# Redesigning an antibody Fv against a Halomonas GNAT-family protein

A phenylalanine on a surface strand is the landmark of this site, an aromatic ring among mostly polar and charged neighbors. The target is an acetyltransferase (GNAT) family protein from Halomonas, and the binder is an antibody Fv with a heavy chain (HC) and a light chain (LC). All structures and effects described here are computed by a structure prediction model; none has been tested by experiment.

Target sequence: MRDDLRELIRREGHRTGEELIQGVSMDAYLDKVLSLGEALVYLQGDRLGGALLGYCNAPDSGLAYVSLLIVAEDTRGQGIGGTLLEAFIWRSVYRGFSRVQLEVQASNHTAVSLYNKHGFFRIGENESRVLMQRNLPGRHLRS

Starting design, HC and LC: VH: EVKLLESGPGLVQPSQTLSLTCTVSGFPLTLYDVSWVRQPPGKGLEWIAAILRKGFKSYNSALKSRLSINRDTSKSQVFLKMNSLQTEDTAIYFCTRFVGSDWYDYWGPGTMVTVSS VL: DIQMTQSPPSLSASLGDKVTITCQASQDILTNVAWYQQKPGKAPRQLIRYASILELGTPSRFSGSGSGRDFSFSISNVASEDIASYYCLQYNYLYTFGAGTKLEIK

Co-folded model of the target and the binder:
């Protein structure tokens, strides 16, 4: 798992020219998300074709967070990104979270369009990045 | 104990820039959103701006061109600037940590700003 | 932007009455509505979140309901300490307060 995620993040970051992990080392990032967060994966054969890394482990805050959503270039066009996103949203709803947030480059129109289709709205800006949020029916709302 | 306290000039002249500071304690700015809400005398509440836990900023669309929100997380301070003041900007200005998280909201006592020549 | 149409703008009630305030959103906002009480000269105080969930310390005579676009807030057995202005707030997309309802006791 860890080495497969490292390779996917490294390869997709190199291919796109984006820094997918900012402010920390790859090892520190993976240590935190694999110990405290969630890793939802899509396997194409024996290879990791996509992953969503996020946090839905602090129910008192009501806030779940998508840290990274990656689909390998050769598995794109199959709806994998949306599938992983909905799986994380479902898990967040099941755990009683009230909101899911994520950050994205404002210029990444494909990703922004994907998130809009899945009920996310822009709620803030910081330079070239936007924060998007989907509201969920929280645990308090279902009782 | 969560507290928010606004400070600012009280009286300003039209066309000048308003500068307000919200000093917070009892929570880190890196984990919570802080908003500014204003209330003209005898009128209703109006949300004007927020700075979010990760430093993202949002503004009331009608005021966006005149507003700037910033923060210093090490000093636990949030700053609001509003350019080109008019008499209609006379209001009590509150800083607040309110809904968007699930639990308690907290408000400062507000600071009165009068825009008059 | 989401508009919140609050009604009525003012209410006059006798002690012990039940009063109801409504807010209508310009679009579906799920249950992302809070209700605020503001007494003269004071900061607002949240009474209700998620349309119907009472905040800690909110008396049980306060209630809220609704989902989608139509929301109601009620005070049963109105007391003299309930003299205040009341505001709905939508927090589904940014923040929008209703225009407010001033409650007076006759």
């Amino acid at each position: 798992m860890r080495d497969d995620l490292r390779e996917l993040i490294r390869r997709e970051g190199h291919r796109t020219g984006e820094e997918l992990i900012q402010g920390v080392s790859m090892d520190a990032y993976l240590d935190k998300v694999l110990s405290l967060g969630e890793a939802l994966v899509y396997l194409q054969g024996d290879r990791l074709g996509g992953a969503l890394l996020g946090y839905c482990n602090a129910p008192d805050s009501g806030l779940a967070y998508v840290s990274l959503l990656i689909v390998a270039e050769d598995t794109r066009g199959q709806g994998i990104g949306g599938t992983l996103l909905e799986a994380f949203i479902w898990r967040s709803v099941y755990r009683g979270f009230s909101r899911v947030q994520l950050e994205v480059q404002a210029s990444n129109h494909t990703a922004v369009s994907l998130y809009n289709k899945h009920g996310f709205f822009r709620i803030g800006e910081n330079e070239s990045r936007v924060l998007m949020q989907r509201n969920l029916p929280g645990r308090h709302l279902r009782s | 104990e969560v507290k928010l306290l606004e400070s600012g000039p009280g009286l300003v002249q039209p066309s000048q820039t308003l500068s307000l500071t919200c000093t917070v304690s009892g929570f880190p700015l890196t984990l919570y959103d802080v908003s500014w809400v204003r209330q003209p005398p005898g009128k209703g509440l109006e949300w004007i701006a927020a700075i979010l836990r990760k430093g993202f900023k949002s503004y009331n669309s009608a005021l966006k061109s005149r507003l700037s929100i910033n923060r210093d997380t090490s000093k636990s301070q949030v700053f609001l600037k509003m350019n080109s003041l008019q008499t209609e900007d006379t209001a009590i200005y509150f800083c607040t940590r309110f809904v968007g998280s699930d639990w308690y909201d907290y408000w400062g006592p507000g600071t009165m700003v009068t825009v008059s020549s | 932007d989401i508009q919140m149409t609050q009604s009525p703008p003012s209410l006059s009630a006798s002690l012990g009455d039940k009063v109801t305030i409504t807010c209508q959103a310009s679009q579906d906002i799920l249950t992302n509505v809070a209700w605020y009480q503001q007494k003269p000269g004071k900061a607002p105080r949240q009474l209700i979140r998620y349309a119907s969930i009472l905040e800690l310390g909110t008396p049980s005579r306060f209630s809220g309901s609704g989902s989608g676009r139509d929301f109601s807030f009620s005070i049963s057995n109105v007391a003299s300490e309930d003299i205040a202005s009341y505001y709905c707030l939508q927090y589904n997309y940014l923040y929008t307060f209703g225009a407010g309802t001033k409650l007076e006791i006759k």

Residues are numbered sequentially along each chain. The landmark is target Phe121, and LC Tyr93 packs against it in the starting model. Nearby, HC Phe56 in CDR-H2 covers a broad patch from target Glu103 to Leu131. HC Lys54 forms a salt bridge with target Glu103, and HC Lys64 forms one with target Glu125. On the light chain, Asn92 hydrogen-bonds to target Asn135 and Tyr50 to target Ser98. Each mutant below is compared with the running best, which at first is this starting design.

## 1. HC Phe56 to Leu, LC Thr31 to Pro, LC Leu94 to Ser

This mutant combines one change in CDR-H2 with two in the light-chain loops, and its predicted binding is much weaker. The running best stays as it was. Leu56 keeps packing on target Gly124, Glu125 and Leu131 but loses the rest of the patch that Phe56 covered. Ser94 gives up the packing of Leu94 on target Ile123, and Pro31 loses a marginal contact with target Leu141. The binder also shifts, and LC Asn92 loses its hydrogen bonds to target Asn135. Less nonpolar surface is a likely factor, though the three changes cannot be separated here.

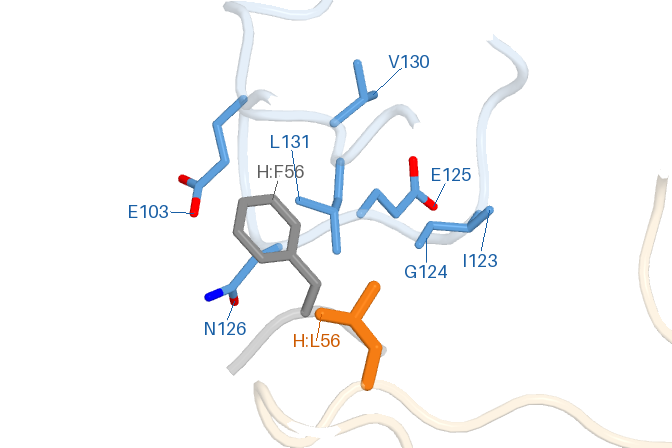
Figure 1. HC Phe56 to Leu near target Glu103, Ile123, Gly124, Glu125, Asn126, Val130 and Leu131, with the old side chain gray, the new one orange and the target blue. Here and below, any dashes link polar atoms that lie close in one sampled model; the text counts only contacts that most of the models share.

## 2. HC Phe56 to Arg, LC Leu30 to Thr, LC Asn92 to Gln

With these three changes the mutant is computed to be strongly unfavorable, and the running best is kept. In the running best, Phe56 packs across its patch, LC Leu30 in CDR-L1 packs on target Asn135, and LC Asn92 in CDR-L3 hydrogen-bonds to that same residue. The model settles on no reliable placement for the mutant, so its new contacts cannot be read. Arg56 would put a positive charge where an aromatic ring sat near target Arg129, which may contribute, but the blame cannot be divided.

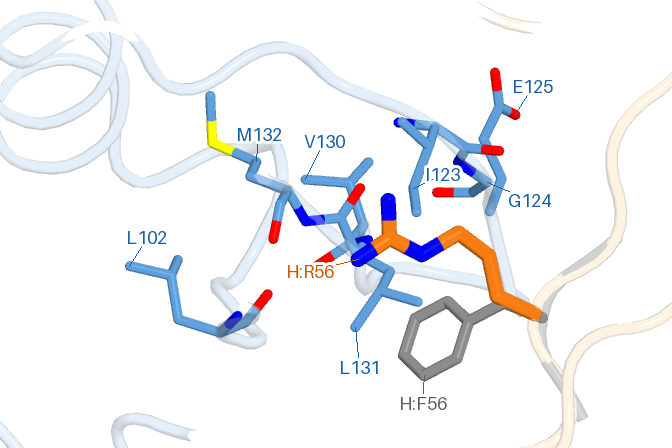
Figure 2. HC Phe56 to Arg, laid onto the earlier design's pose, with target Leu102, Ile123, Gly124, Glu125, Val130, Leu131 and Met132.

## 3. HC Phe56 to Leu

Made alone, this change gives a mutant that is expected to be a weaker binder, so the running best is retained. Leu56 still packs on target Gly124, Glu125, Asn126 and Leu131, but no longer on Glu103, Arg129 or Val130. The pose moves: HC Asp33 gains a salt bridge with target Arg99, while LC Asn92 loses its hydrogen bonds to target Asn135. The new salt bridge evidently does not make up the difference. The likely reason is that leucine, smaller and without a ring, covers less of the patch.

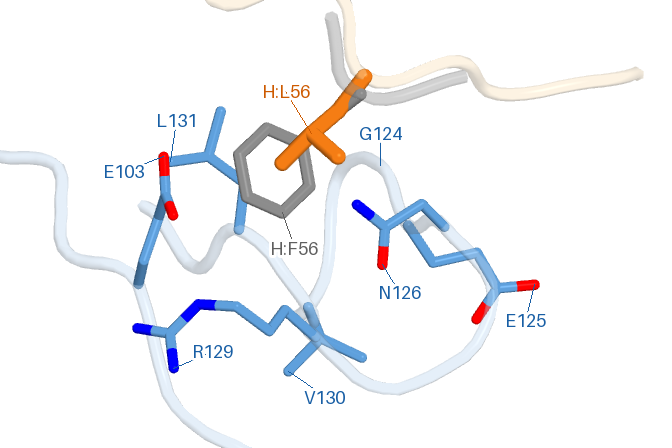
Figure 3. HC Phe56 to Leu with target Glu103, Gly124, Glu125, Asn126, Arg129, Val130 and Leu131.

## 4. HC Phe56 to Val

Predicted binding is reduced by this single change, and the running best does not move. Val56 reaches only target Gly124 and Leu131. In the shifted pose HC Lys57 loses its backbone-to-backbone hydrogen bond with target Glu125, and LC Asn92 again lets go of target Asn135. HC Tyr32 now packs on target Ser61, and HC Asp33 pairs with target Arg99. Valine is nonpolar like phenylalanine, so its small size is the probable weakness.

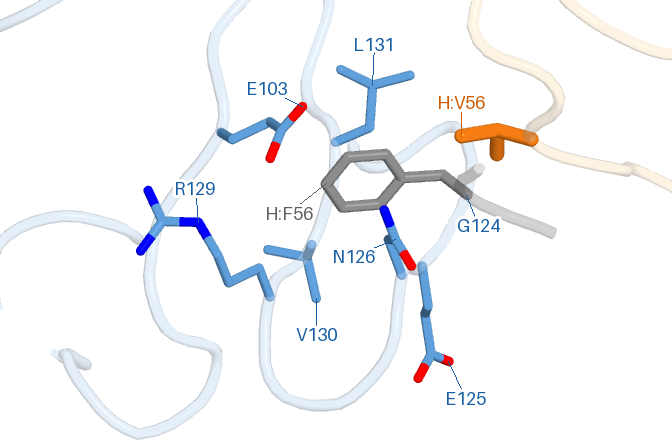
Figure 4. HC Phe56 to Val with target Glu103, Gly124, Glu125, Asn126, Arg129, Val130 and Leu131.

## 5. HC Phe56 to Leu, HC Asp102 to Asn, LC Tyr50 to Trp

This mutant is much less likely to bind, by the model, and it is not carried forward. Beforehand, HC Asp102 in CDR-H3 lies at the margin of target Ser61 and Gly62, and LC Tyr50 in CDR-L2 hydrogen-bonds to target Ser98. Afterward there is no dependable pose from which to read contacts. Leucine at position 56 is already predicted to weaken binding by itself; what the other two changes add remains unresolved.

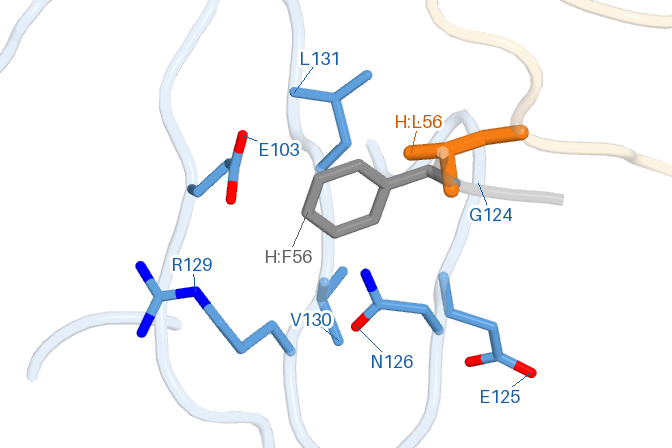
Figure 5. HC Phe56 to Leu with target Glu103, Gly124, Glu125, Asn126, Arg129, Val130 and Leu131.

## 6. HC Arg53 to Val, HC Gly55 to Thr, HC Ser58 to Phe

All three changes fall in CDR-H2, and together they are computed to be highly unfavorable, leaving the running best in place. Phe58 packs on target Ile123 and Gly124, where Ser58 had only slight contact. Val53 and Thr55 lose the weak contacts of their predecessors. Meanwhile the unchanged HC Phe56 loses its packing on target Arg129 and Val130, and HC Lys57 loses its backbone bond to target Glu125. Added bulk in this loop may displace better contacts, though no single change can be blamed.

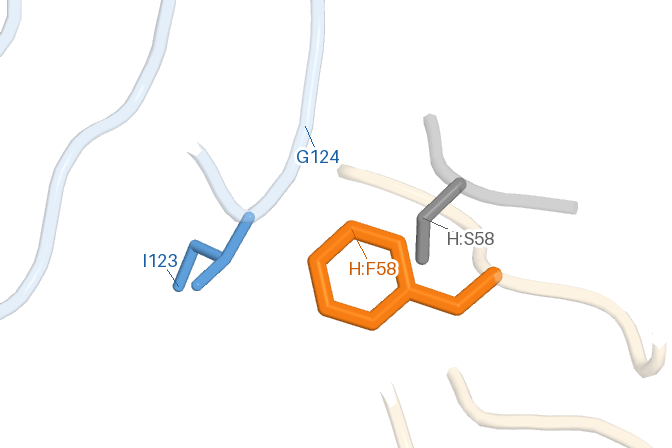
Figure 6. HC Ser58 to Phe with target Ile123 and Gly124.

## 7. HC Lys54 to Asp

Predicted binding is essentially unchanged by this charge reversal in CDR-H2, and the running best stands. Lys54 packs on target Tyr65 and forms a salt bridge with target Glu103; Asp54 has only a marginal contact with target Gln101. The pose shifts, costing LC Asn92 its hydrogen bonds to target Asn135. In return HC Asp33 forms a salt bridge with target Arg99, and HC Trp103 packs on target Leu141. These gains may offset the lost charge pair.

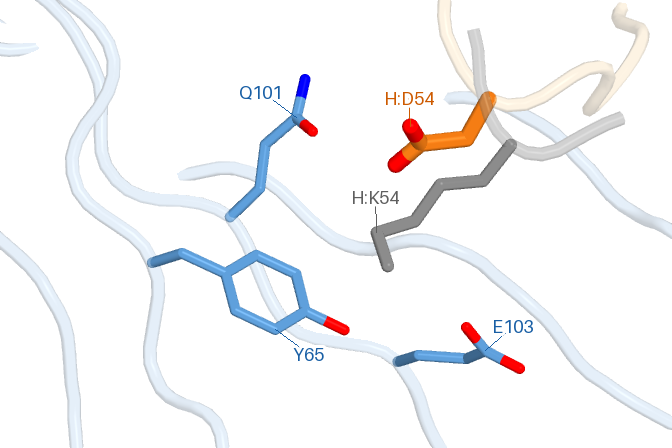
Figure 7. HC Lys54 to Asp with target Tyr65, Gln101 and Glu103.

## 8. LC Asn32 to Thr

This CDR-L1 mutant is expected to bind about as well as the running best, which therefore remains. Asn32 only grazes target Asn135, and Thr32 makes no lasting contact. LC Asn92 loses its side-chain hydrogen bond to target Asn135, while HC Asp102 gains a salt bridge with target Arg139. Since Asn32 contributed little contact, a small effect is unsurprising.

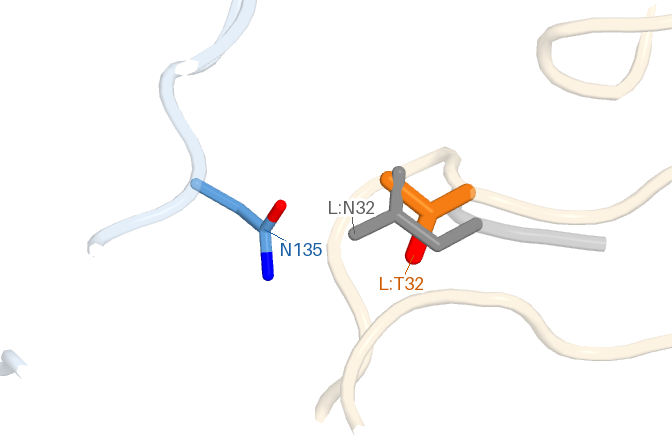
Figure 8. LC Asn32 to Thr with target Asn135.

## 9. HC Phe56 to Gln

The mutant is predicted to be a weaker binder, and the running best is unaltered. Gln56 hydrogen-bonds to target Glu103 and packs on target Gly124, Glu125 and Leu131, but the contacts with Asn126, Arg129 and Val130 are gone. Elsewhere, LC Tyr93 loses its packing on target Phe121 and LC Asn92 its hydrogen bonds to target Asn135. One polar bond seems a poor exchange for an aromatic ring.

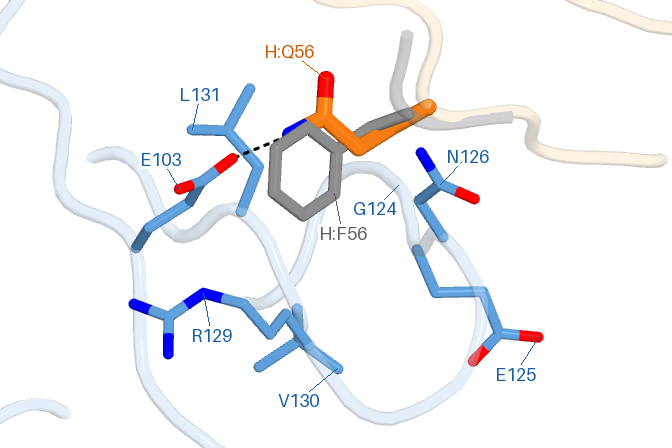
Figure 9. HC Phe56 to Gln with target Glu103, Gly124, Glu125, Asn126, Arg129, Val130 and Leu131.

## 10. LC Tyr93 to Lys

Predicted binding is improved by this CDR-L3 change, and the mutant becomes the running best. Tyr93 packs on target Phe121, and so does Lys93. The listed contacts are the same before and after, so they do not explain the gain. They show only that a long, charged side chain can replace the ring against this phenylalanine.

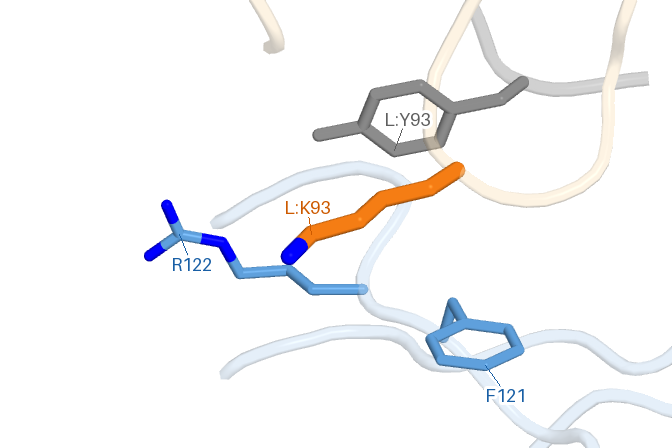
Figure 10. LC Tyr93 to Lys with target Phe121 and Arg122.

## 11. HC Val99 to Ser, HC Gly100 to Lys, HC Ser101 to Gln

These three neighboring CDR-H3 changes leave predicted binding roughly level, so the running best is kept. Position 99 has no steady target contact with either residue. Lys100 comes close to target Arg99, a pairing of like charges. Gln101 loses the hydrogen bond that Ser101 makes to the backbone of target Ser61. No compensating gain is visible in the contacts.

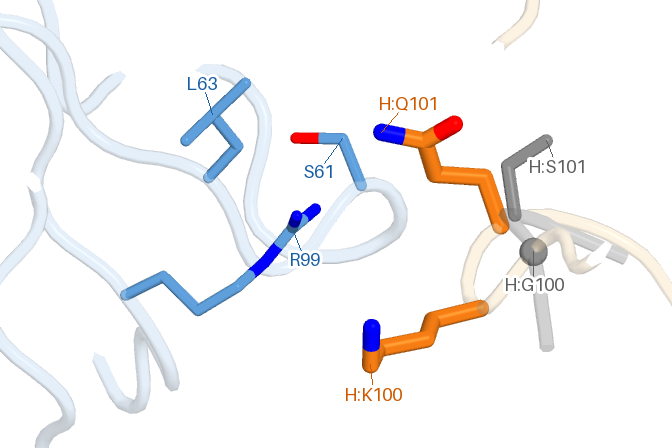
Figure 11. HC Ser101 to Gln and Gly100 to Lys, the old binder laid onto the new pose, with target Ser61, Leu63 and Arg99.

## 12. HC Gly100 to Lys, LC Asn32 to Phe, LC Asn92 to Tyr

This mutant is computed to be favorable and becomes the running best, with all three changes carried forward. LC Phe32 packs on target Ser98, Arg99 and Asn135, where Asn32 touched only Asn135. LC Tyr92 keeps the packing on target Phe121, adds packing on Asn135, and bonds to Asn135 through its own backbone. HC Lys100 packs on target Arg99 despite the like charge. HC Leu52 loses its packing on target Ile123. The two new aromatic rings probably help by covering more surface, but the three changes were not separated.

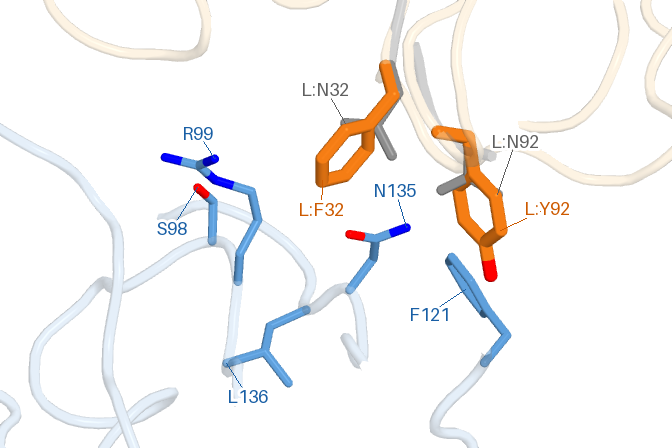
Figure 12. LC Asn92 to Tyr and Asn32 to Phe, the old binder laid onto the new pose, with target Ser98, Arg99, Phe121, Asn135 and Leu136.

## 13. HC Ser58 to Arg

By the model, this single CDR-H2 change makes binding far less likely, and the running best is untouched. Arg58 retains the hydrogen bond to the backbone of target Ile123 and even packs on that residue. Across the interface, HC Lys100 loses its packing on target Arg99, and HC Asp102 loses its contacts with target Asp60 and Ser61. The local contacts do not account for the loss; the greater size of arginine is a plausible cause.

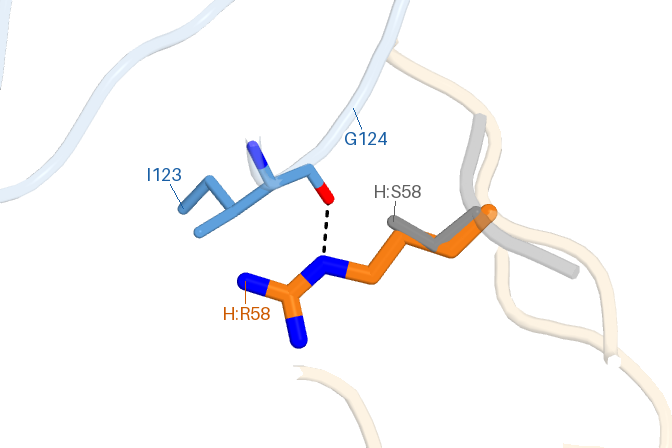
Figure 13. HC Ser58 to Arg with target Ile123 and Gly124.

## 14. HC Phe98 to Ile, HC Ser101 to Gln, LC Tyr95 to Phe

Predicted binding is about the same with these changes, and the running best persists. Neither HC position 98 nor LC position 95 has steady target contact before or after. Gln101 loses the hydrogen bonds of Ser101 to target Arg99 and to the backbone of target Ser61. The HC Lys100 and Asp102 contacts with target Arg99, Asp60 and Ser61 also disappear, at no clear predicted cost.

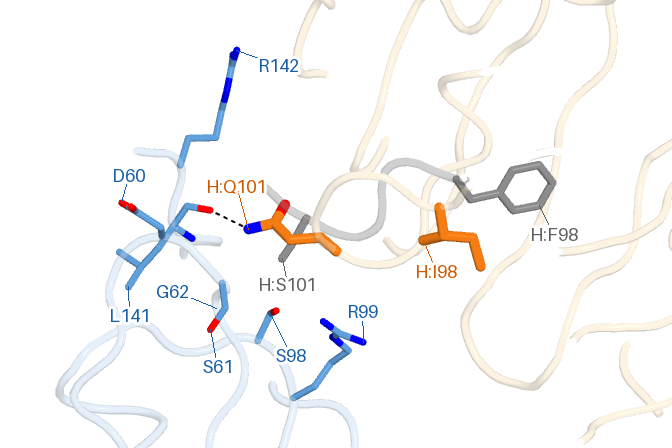
Figure 14. HC Ser101 to Gln and Phe98 to Ile with target Asp60, Ser61, Gly62, Ser98, Arg99, Leu141 and Arg142.

## 15. HC Ser101 to Gln

Alone, this change is computed to be neutral, and the running best is retained. Gln101 keeps the hydrogen bond to the backbone of target Ser61 and packs on that residue, but loses the bond to target Arg99. The same HC Lys100 and Asp102 contacts vanish as in the previous mutant. They vanish with Arg58 too, so their loss alone is unlikely to explain that much poorer result.

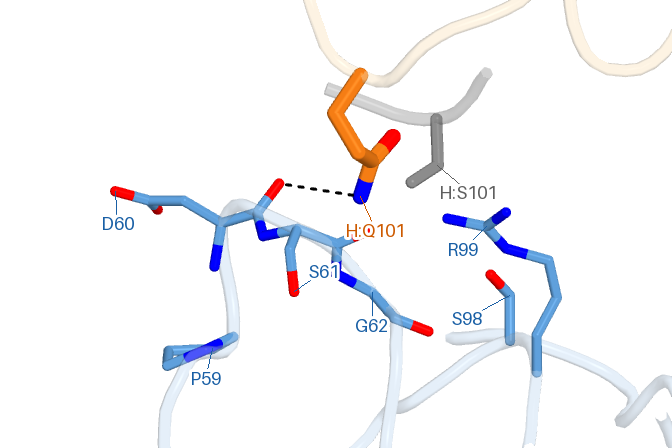
Figure 15. HC Ser101 to Gln with target Pro59, Asp60, Ser61, Gly62, Ser98 and Arg99.

## The final design

The overall best is mutant 12, which also carries LC Lys93 from mutant 10. It is predicted to bind far more strongly than the starting design.

Final design, HC and LC: VH: EVKLLESGPGLVQPSQTLSLTCTVSGFPLTLYDVSWVRQPPGKGLEWIAAILRKGFKSYNSALKSRLSINRDTSKSQVFLKMNSLQTEDTAIYFCTRFVKSDWYDYWGPGTMVTVSS VL: DIQMTQSPPSLSASLGDKVTITCQASQDILTFVAWYQQKPGKAPRQLIRYASILELGTPSRFSGSGSGRDFSFSISNVASEDIASYYCLQYYKLYTFGAGTKLEIK

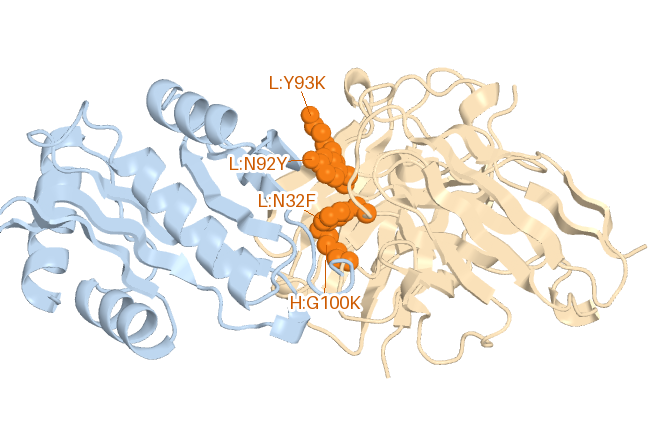
Figure 16. The whole final complex, target pale blue and binder pale orange, with the side chains that differ from the start as orange spheres.

## What this target wants from a binder

The predictions favor a large aromatic side chain at HC position 56, set against the target patch from Glu103 to Leu131. Leucine, valine and glutamine each weaken predicted binding there on their own, and arginine fares badly in combination. HC position 58 favors a small residue: arginine alone is strongly unfavorable, and phenylalanine appears in a mutant that fails just as badly.

Around target Phe121 and Asn135, the model favors lysine at LC 93, the one improvement isolated to a single change. Aromatic residues at LC 32 and 92 look promising for packing on target Asn135, but their benefit arrived together with HC Lys100, whose own share is unknown.

HC 54 and HC 101 appear tolerant, since Asp54 and Gln101 each leave predicted binding level. Nonpolar residues at LC 30 and 94 and tyrosine at LC 50 are reasonable to keep, though their replacements were tried only in combinations. Above all, the predictions advise against trading the broad packing of HC Phe56 for a single new polar contact or salt bridge.